Minibinder mutations against an antitoxin SocA-like Panacea domain

The target was an antitoxin SocA-like Panacea domain-containing protein from Gammaproteobacteria.

Target sequence: MKTPALKKLQQIIAHCIAYGAMKDGKITKTKLAKLVYLIDFAKFYKFLVHKTGFEYKKLPYGPVTVEFFSVLEYMVAHGLILEEQKGIARLFSLIEEPEGTLLSTQEIELIREVAQKWCQHNTESIVDFTHEQLPWRISRDNEVIPYELITQEEPEQVY

Starting binder sequence: MTLIERVKKAIASVEQDQAEFKAAREALRKRAAETGDPKLLKEAGNIGYDRIMEAIFTAKISFLQVDLDELEAEAQ

Predicted complex (target, then binder):
Amino acid sequence: MKTPALKKLQQIIAHCIAYGAMKDGKITKTKLAKLVYLIDFAKFYKFLVHKTGFEYKKLPYGPVTVEFFSVLEYMVAHGLILEEQKGIARLFSLIEEPEGTLLSTQEIELIREVAQKWCQHNTESIVDFTHEQLPWRISRDNEVIPYELITQEEPEQVY
Amino acid sequence: MTLIERVKKAIASVEQDQAEFKAAREALRKRAAETGDPKLLKEAGNIGYDRIMEAIFTAKISFLQVDLDELEAEAQ
């Protein structure tokens, strides 16, 4: 693991597990992916920067970025997080407190706010929310979801 | 299990997921052709989805293979 951006994504994922897991400390892959998506778009919305995070594409089952899945697989393979199968769902949990050395105080606060809002909601609820957002609704199937579309959301609909 | 063995197992697991995805997509295409169901035909015809998923599987394997090559080089 590799570039600074990928290391930063690893830290974001770990914080999403820390704050977004349910009381048993576990979170599904789908819910985790949606938290990361919401955080990346909320960062663009709140900080008003033209930096891009990783690209998200509109797939039949939700917004997807290649980097999330690669980093998640790396973290599991290296024993940085635990993965377990429960039925058809894959659940993730932390082994130790997340490292935040590449995250600003403002980024950590945003991650906490987003993840804690959704931590007691089931996976379907956060998926439905993302599908009701403007960036999702007006993007074309199988194409990149432009970050800029989040600027047209009402503040309470960003996450 | 050693870290090298864990990463090799991870690669094999992704390769299995890729094979299962391909098989599921092929089964869907066959069923769509047999039934003519418009929803199945639309889903089966979404080649963009196939391309994106293949890119994801390829990226995961490549990411882990680079990781494995580095680990094996250090073990030499």

Every structure and effect described here was computed by a model that predicts and scores interfaces, and none was measured.

1. The first step changed the binder's R to E at position 31, a helix 1 site with no stable target contact. The mutation was predicted to impair binding and was dropped. The variant could not be placed reliably on the target, and the contacts did not explain why.

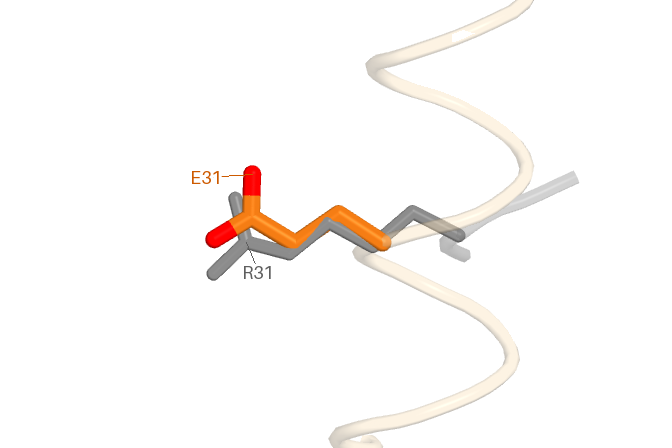
R to E at position 31, with the old side chain gray and the new one orange; target residues, blue in other close-ups, were too distant to draw. Throughout, dashed lines are the polar contacts of just the one model drawn; a bond that most other predictions lack is treated as absent in the text.

2. This step changed A to R at position 10, A to E at position 23 and A to G at position 59. A10 had grazed target E73 and A77, A23 had no stable contact, and A59 in helix 3 had brushed target V66 and S70. The set was predicted to improve binding greatly and became the running best. R10 formed salt bridges with target E73 and E83 and lay against V76 and A77, while E23 remained uninvolved. The backbones of binder G59 and K60 hydrogen-bonded to target S70, and binder F63 and L64 gained contacts with target V71 and E73, respectively. Arginine probably suited the acidic patch, and glycine may have let helix 3 sit closer, but neither was tested alone.

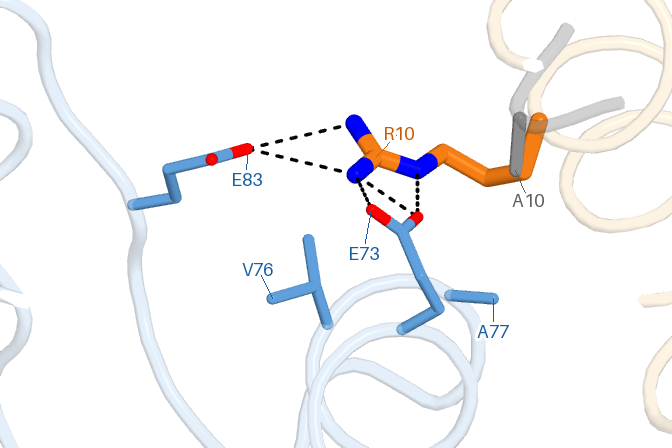
A to R at position 10, with target E73, V76, A77 and E83.

3. Helix 3 received G to T at position 48, A to V at position 55 and D to W at position 67. G48 and A55 had lightly touched target N142 and V66, respectively, while D67 had rested on target Y74 and H78 and hydrogen-bonded to the latter. These mutations were predicted to impair binding severely and were discarded. No reliable pose emerged. All three added bulk, so crowding was a possible cause.

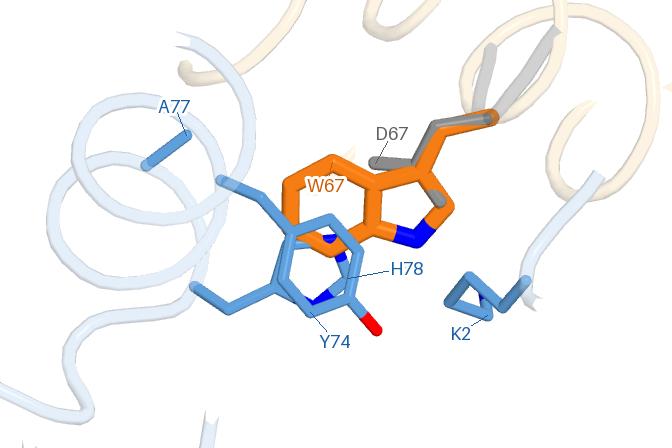
D to W at position 67, laid onto the earlier design's pose, with target K2, Y74, A77 and H78.

4. The mutation was K to A at position 60. This helix 3 lysine had lain against target F69 and formed a salt bridge with E73, but also sat near the target's positive K29. Alanine was predicted to improve binding and joined the running best. The backbone hydrogen bond to target S70 survived. Binder R6 and V14 gained packing against target A77 and E73, while binder F63 and D67 lost theirs against target V71 and H78. Relief from repulsion or crowding may have outweighed the lost salt bridge.

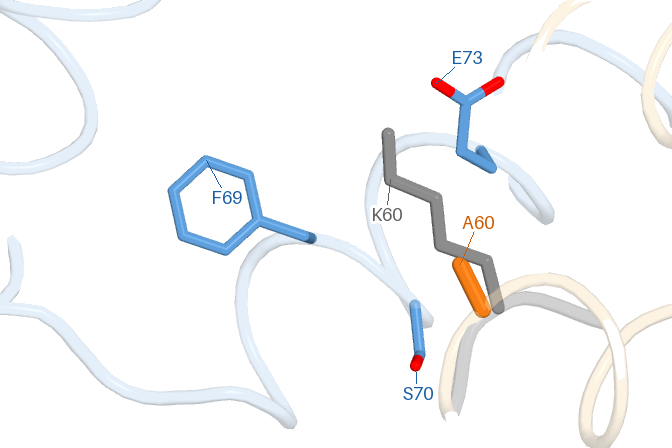
K to A at position 60, with target F69, S70 and E73.

5. Next came R to E at position 10, D to F at position 17 and Y to V at position 49. In helix 1, R10 had paired with target E73 and E83, and D17 with target R90; Y49 in helix 3 had covered target L59 and P60. The combination was predicted to impair binding greatly and was not kept. E10 now faced two like charges, F17 touched target R90 without a salt bridge, and V49 kept the tyrosine's partners. The charge reversal was a plausible cause, though it was not isolated.

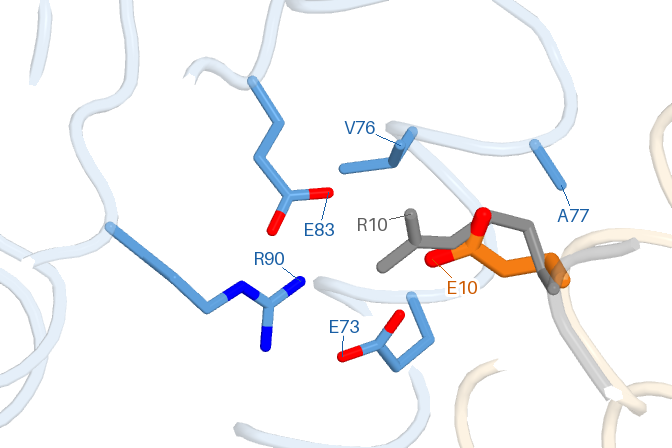
R to E at position 10, with target E73, V76, A77, E83 and R90.

6. This step combined N to S at position 46, Y to R at position 49 and A to L at position 60. Loop residue N46 had hydrogen-bonded to target N142, Y49 had rested on target L59 and P60, and the A60 backbone had bonded to target S70. Predicted binding was strongly impaired, so the running best stood. S46 lost its partner, R49 traded target L59 for contact and a hydrogen bond with Y61, and L60 pressed against target S70 and E73 without the backbone bond. Helix 1 also lost some packing. Leucine may have wedged the surfaces apart, although the other losses could have mattered as much.

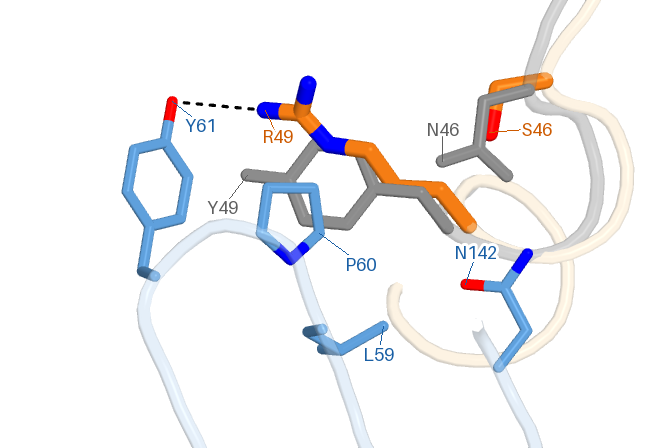
Y to R at position 49 and N to S at position 46, with target L59, P60, Y61 and N142.

7. D to N at position 67 altered a residue that touched target Y74 and hydrogen-bonded to H78. Predicted binding was essentially unchanged, and D67 stayed. Asparagine made the same contacts, suggesting that shape and hydrogen bonding mattered more than charge.

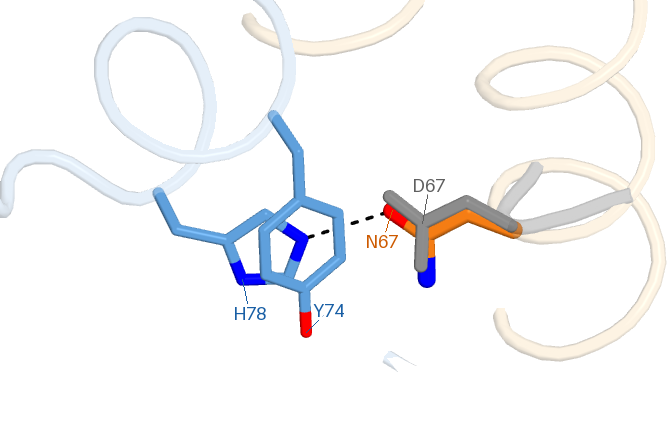
D to N at position 67, with target Y74 and H78.

8. The mutations were R to D at position 6, D to F at position 17 and E to D at position 43. R6 in helix 1 had hydrogen-bonded to the backbone of target V76 and A77, D17 had paired with target R90, and E43 in helix 2 had no lasting contact. Together they were predicted to impair binding sharply and were dropped. The model found no dependable pose. An aspartate side chain cannot donate arginine's hydrogen bonds, and phenylalanine cannot form a salt bridge, so either loss might have contributed.

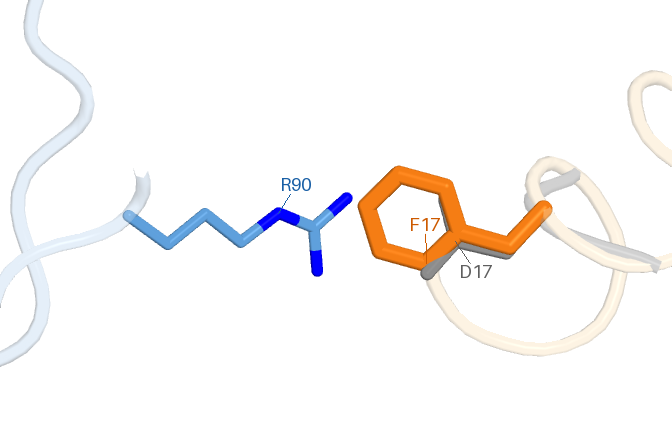
D to F at position 17, laid onto the earlier design's pose, with target R90.

9. This step changed S to A at position 13, A to S at position 60 and F to R at position 63. S13 had skimmed target R90, the A60 backbone had bonded to target S70, and F63 had nestled among target L6, S70 and Y74. A large impairment of binding was predicted, and the running best stayed. A13 had no stable contact, and S60 and R63 both hydrogen-bonded to target S70. However, R63 lost target Y74, and binder G59 lost its bond to S70. The new polar contacts may have been a poor substitute for aromatic packing and a close backbone fit.

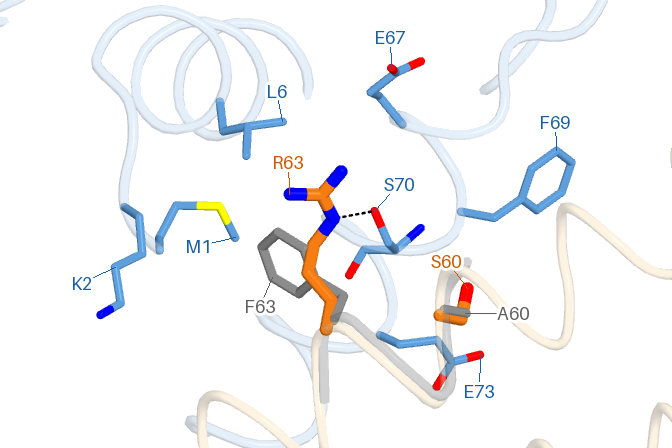
F to R at position 63 and A to S at position 60, with nearby target residues including L6, F69, S70 and E73.

10. A to G at position 24 affected a helix 1 site without a steady target partner. It made little difference to predicted binding and was not retained. Glycine likewise made no stable contact, which probably explained the indifference.

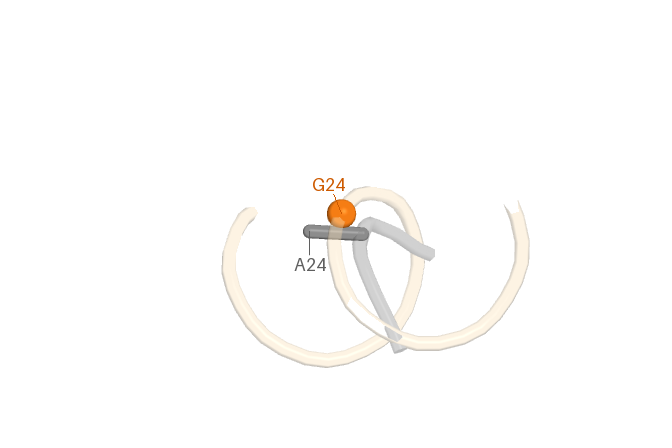
A to G at position 24, with no target residue close enough to draw.

11. I to V at position 52 shortened a helix 3 side chain that touched target K57, L59 and N142. Binding was predicted to stay about the same, and I52 remained. Valine kept K57 and L59 but lost N142, suggesting that this particular contact was dispensable.

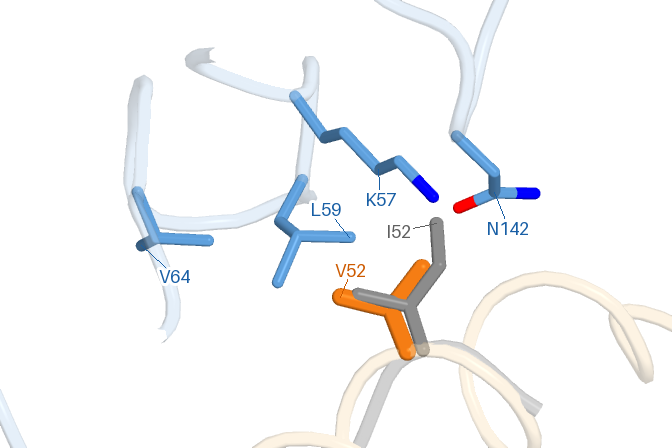
I to V at position 52, with target K57, L59, V64 and N142.

12. The binder received S to E at position 13, A to Q at position 55 and V to A at position 66. The old residues had only grazed target R90, V66 and M1, respectively. The trio was predicted to improve binding and became the running best. Q55 lightly touched target K57 and V66, while E13 and A66 had no steady partners. These sparse contacts did not explain the gain.

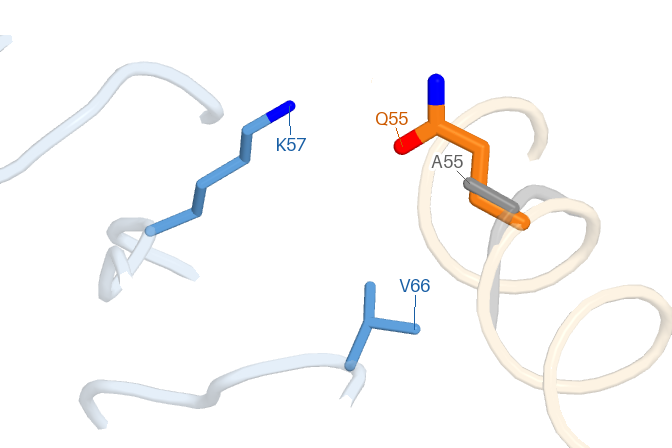
A to Q at position 55, with target K57 and V66.

13. F to Y at position 63 added a hydroxyl to a ring then lying against target K2, L6, S70 and Y74. Predicted binding hardly moved, so F63 was retained. Tyrosine kept the same partners, suggesting that either ring suited the site.

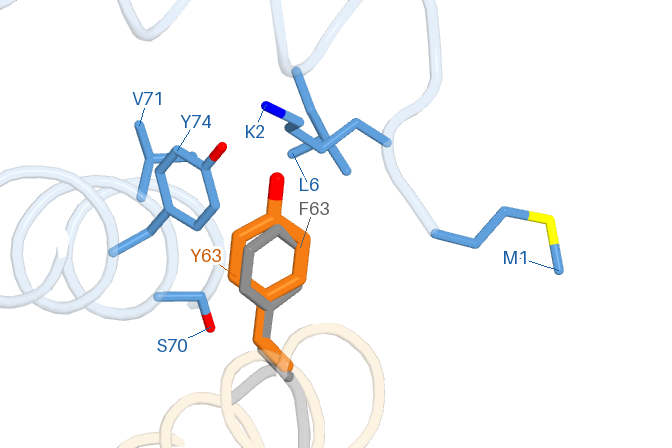
F to Y at position 63, with target M1, K2, L6, S70, V71 and Y74.

14. I to V at position 47 trimmed a helix 3 residue with no stable target contact. No appreciable change in binding was predicted, and the running best stood. Valine also lacked a partner, so the missing methyl group probably mattered little.

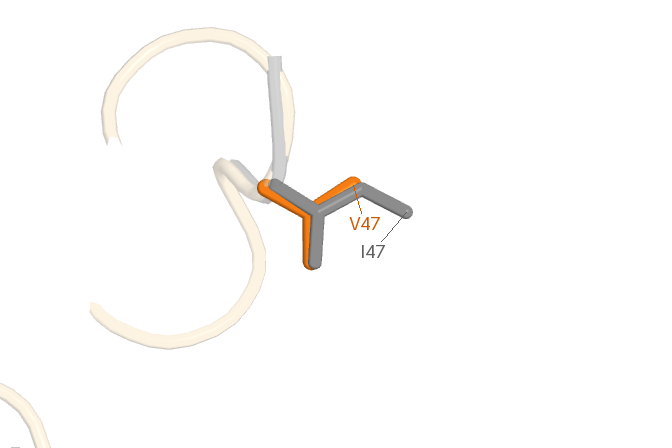
I to V at position 47, with no target residue close enough to draw.

15. This step combined D to R at position 17, Y to F at position 49 and E to P at position 70. D17 had paired with target R90, Y49 had covered target L59 and P60, and E70 had hydrogen-bonded to the backbone of target M1. The set was predicted to impair binding and was discarded. R17 formed salt bridges with target E73 and E83 but lay against the positive R90. F49 added contact with target Y61, and P70 lost the bond to M1. Repulsion, the lost bond or proline's disruption of helix 3 could have outweighed the new contacts.

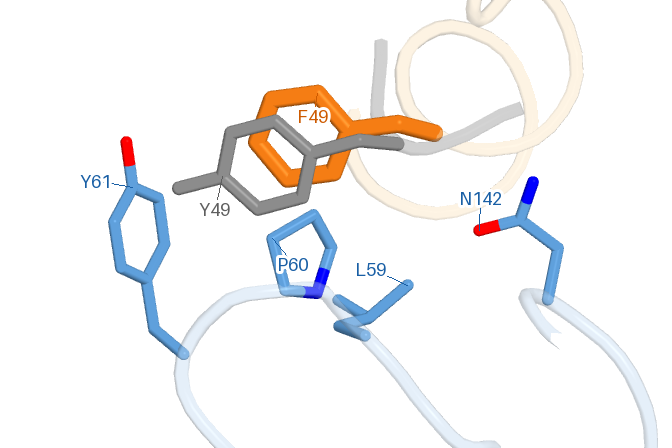
Y to F at position 49, with target L59, P60, Y61 and N142.

16. The mutations were V to T at position 7, Q to I at position 55 and E to T at position 70. V7 in helix 1 had brushed target A77 and H78, Q55 had grazed target K57 and V66, and E70 had bonded to target M1. They were predicted to impair binding and were not kept. T7, I55 and T70 only skimmed target A77, V66 and K2, respectively, and binder F63 lost contact with K2. A looser hold on the target's N-terminus was one possible reason.

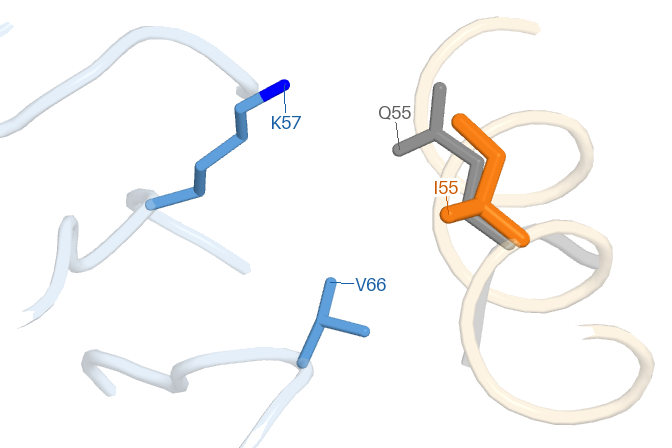
Q to I at position 55, with target K57 and V66.

The best design overall carried R10, E23 and G59 from step 2, A60 from step 4, and E13, Q55 and A66 from step 12. Together these were predicted to improve binding greatly over the start, with a confidently modelled interface.

Final binder sequence: MTLIERVKKRIAEVEQDQAEFKEAREALRKRAAETGDPKLLKEAGNIGYDRIMEQIFTGAISFLQADLDELEAEAQ

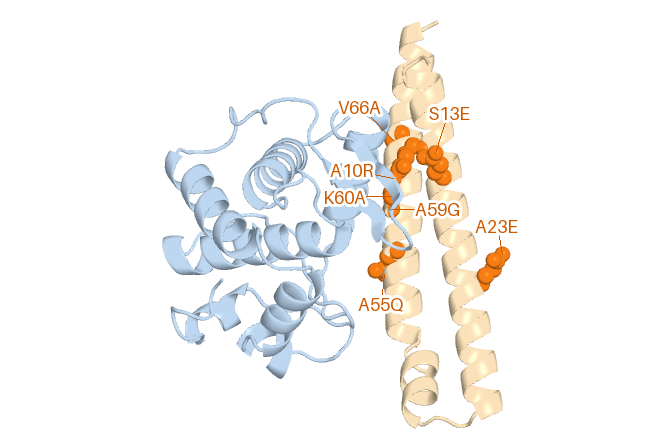
The final complex, with the target pale blue, the binder pale orange and side chains that differ from the start as orange spheres.

The predictions favored a binder whose helix 1 matched the target's charges, with R10 at target E73 and E83, D17 at target R90, and R6 bonding to the backbone of target V76 and A77. On helix 3, they favored small residues at positions 59 and 60 beside target S70, an aromatic ring at 63 against target L6 and Y74, and a compact hydrogen-bonding residue, D or N, at 67 beside target H78. Binder Y49 and an aliphatic residue at 52 covered the patch around target L59, while binder N46 and E70 supplied hydrogen bonds at either end. Designs fared worse with acids at 6 or 10, F or R at 17, leucine at 60, arginine at 49 or 63, tryptophan at 67, or a replacement for E70, although each of these warnings came from combined mutations. Glutamate at 31 was disfavored on its own, despite lying away from the interface.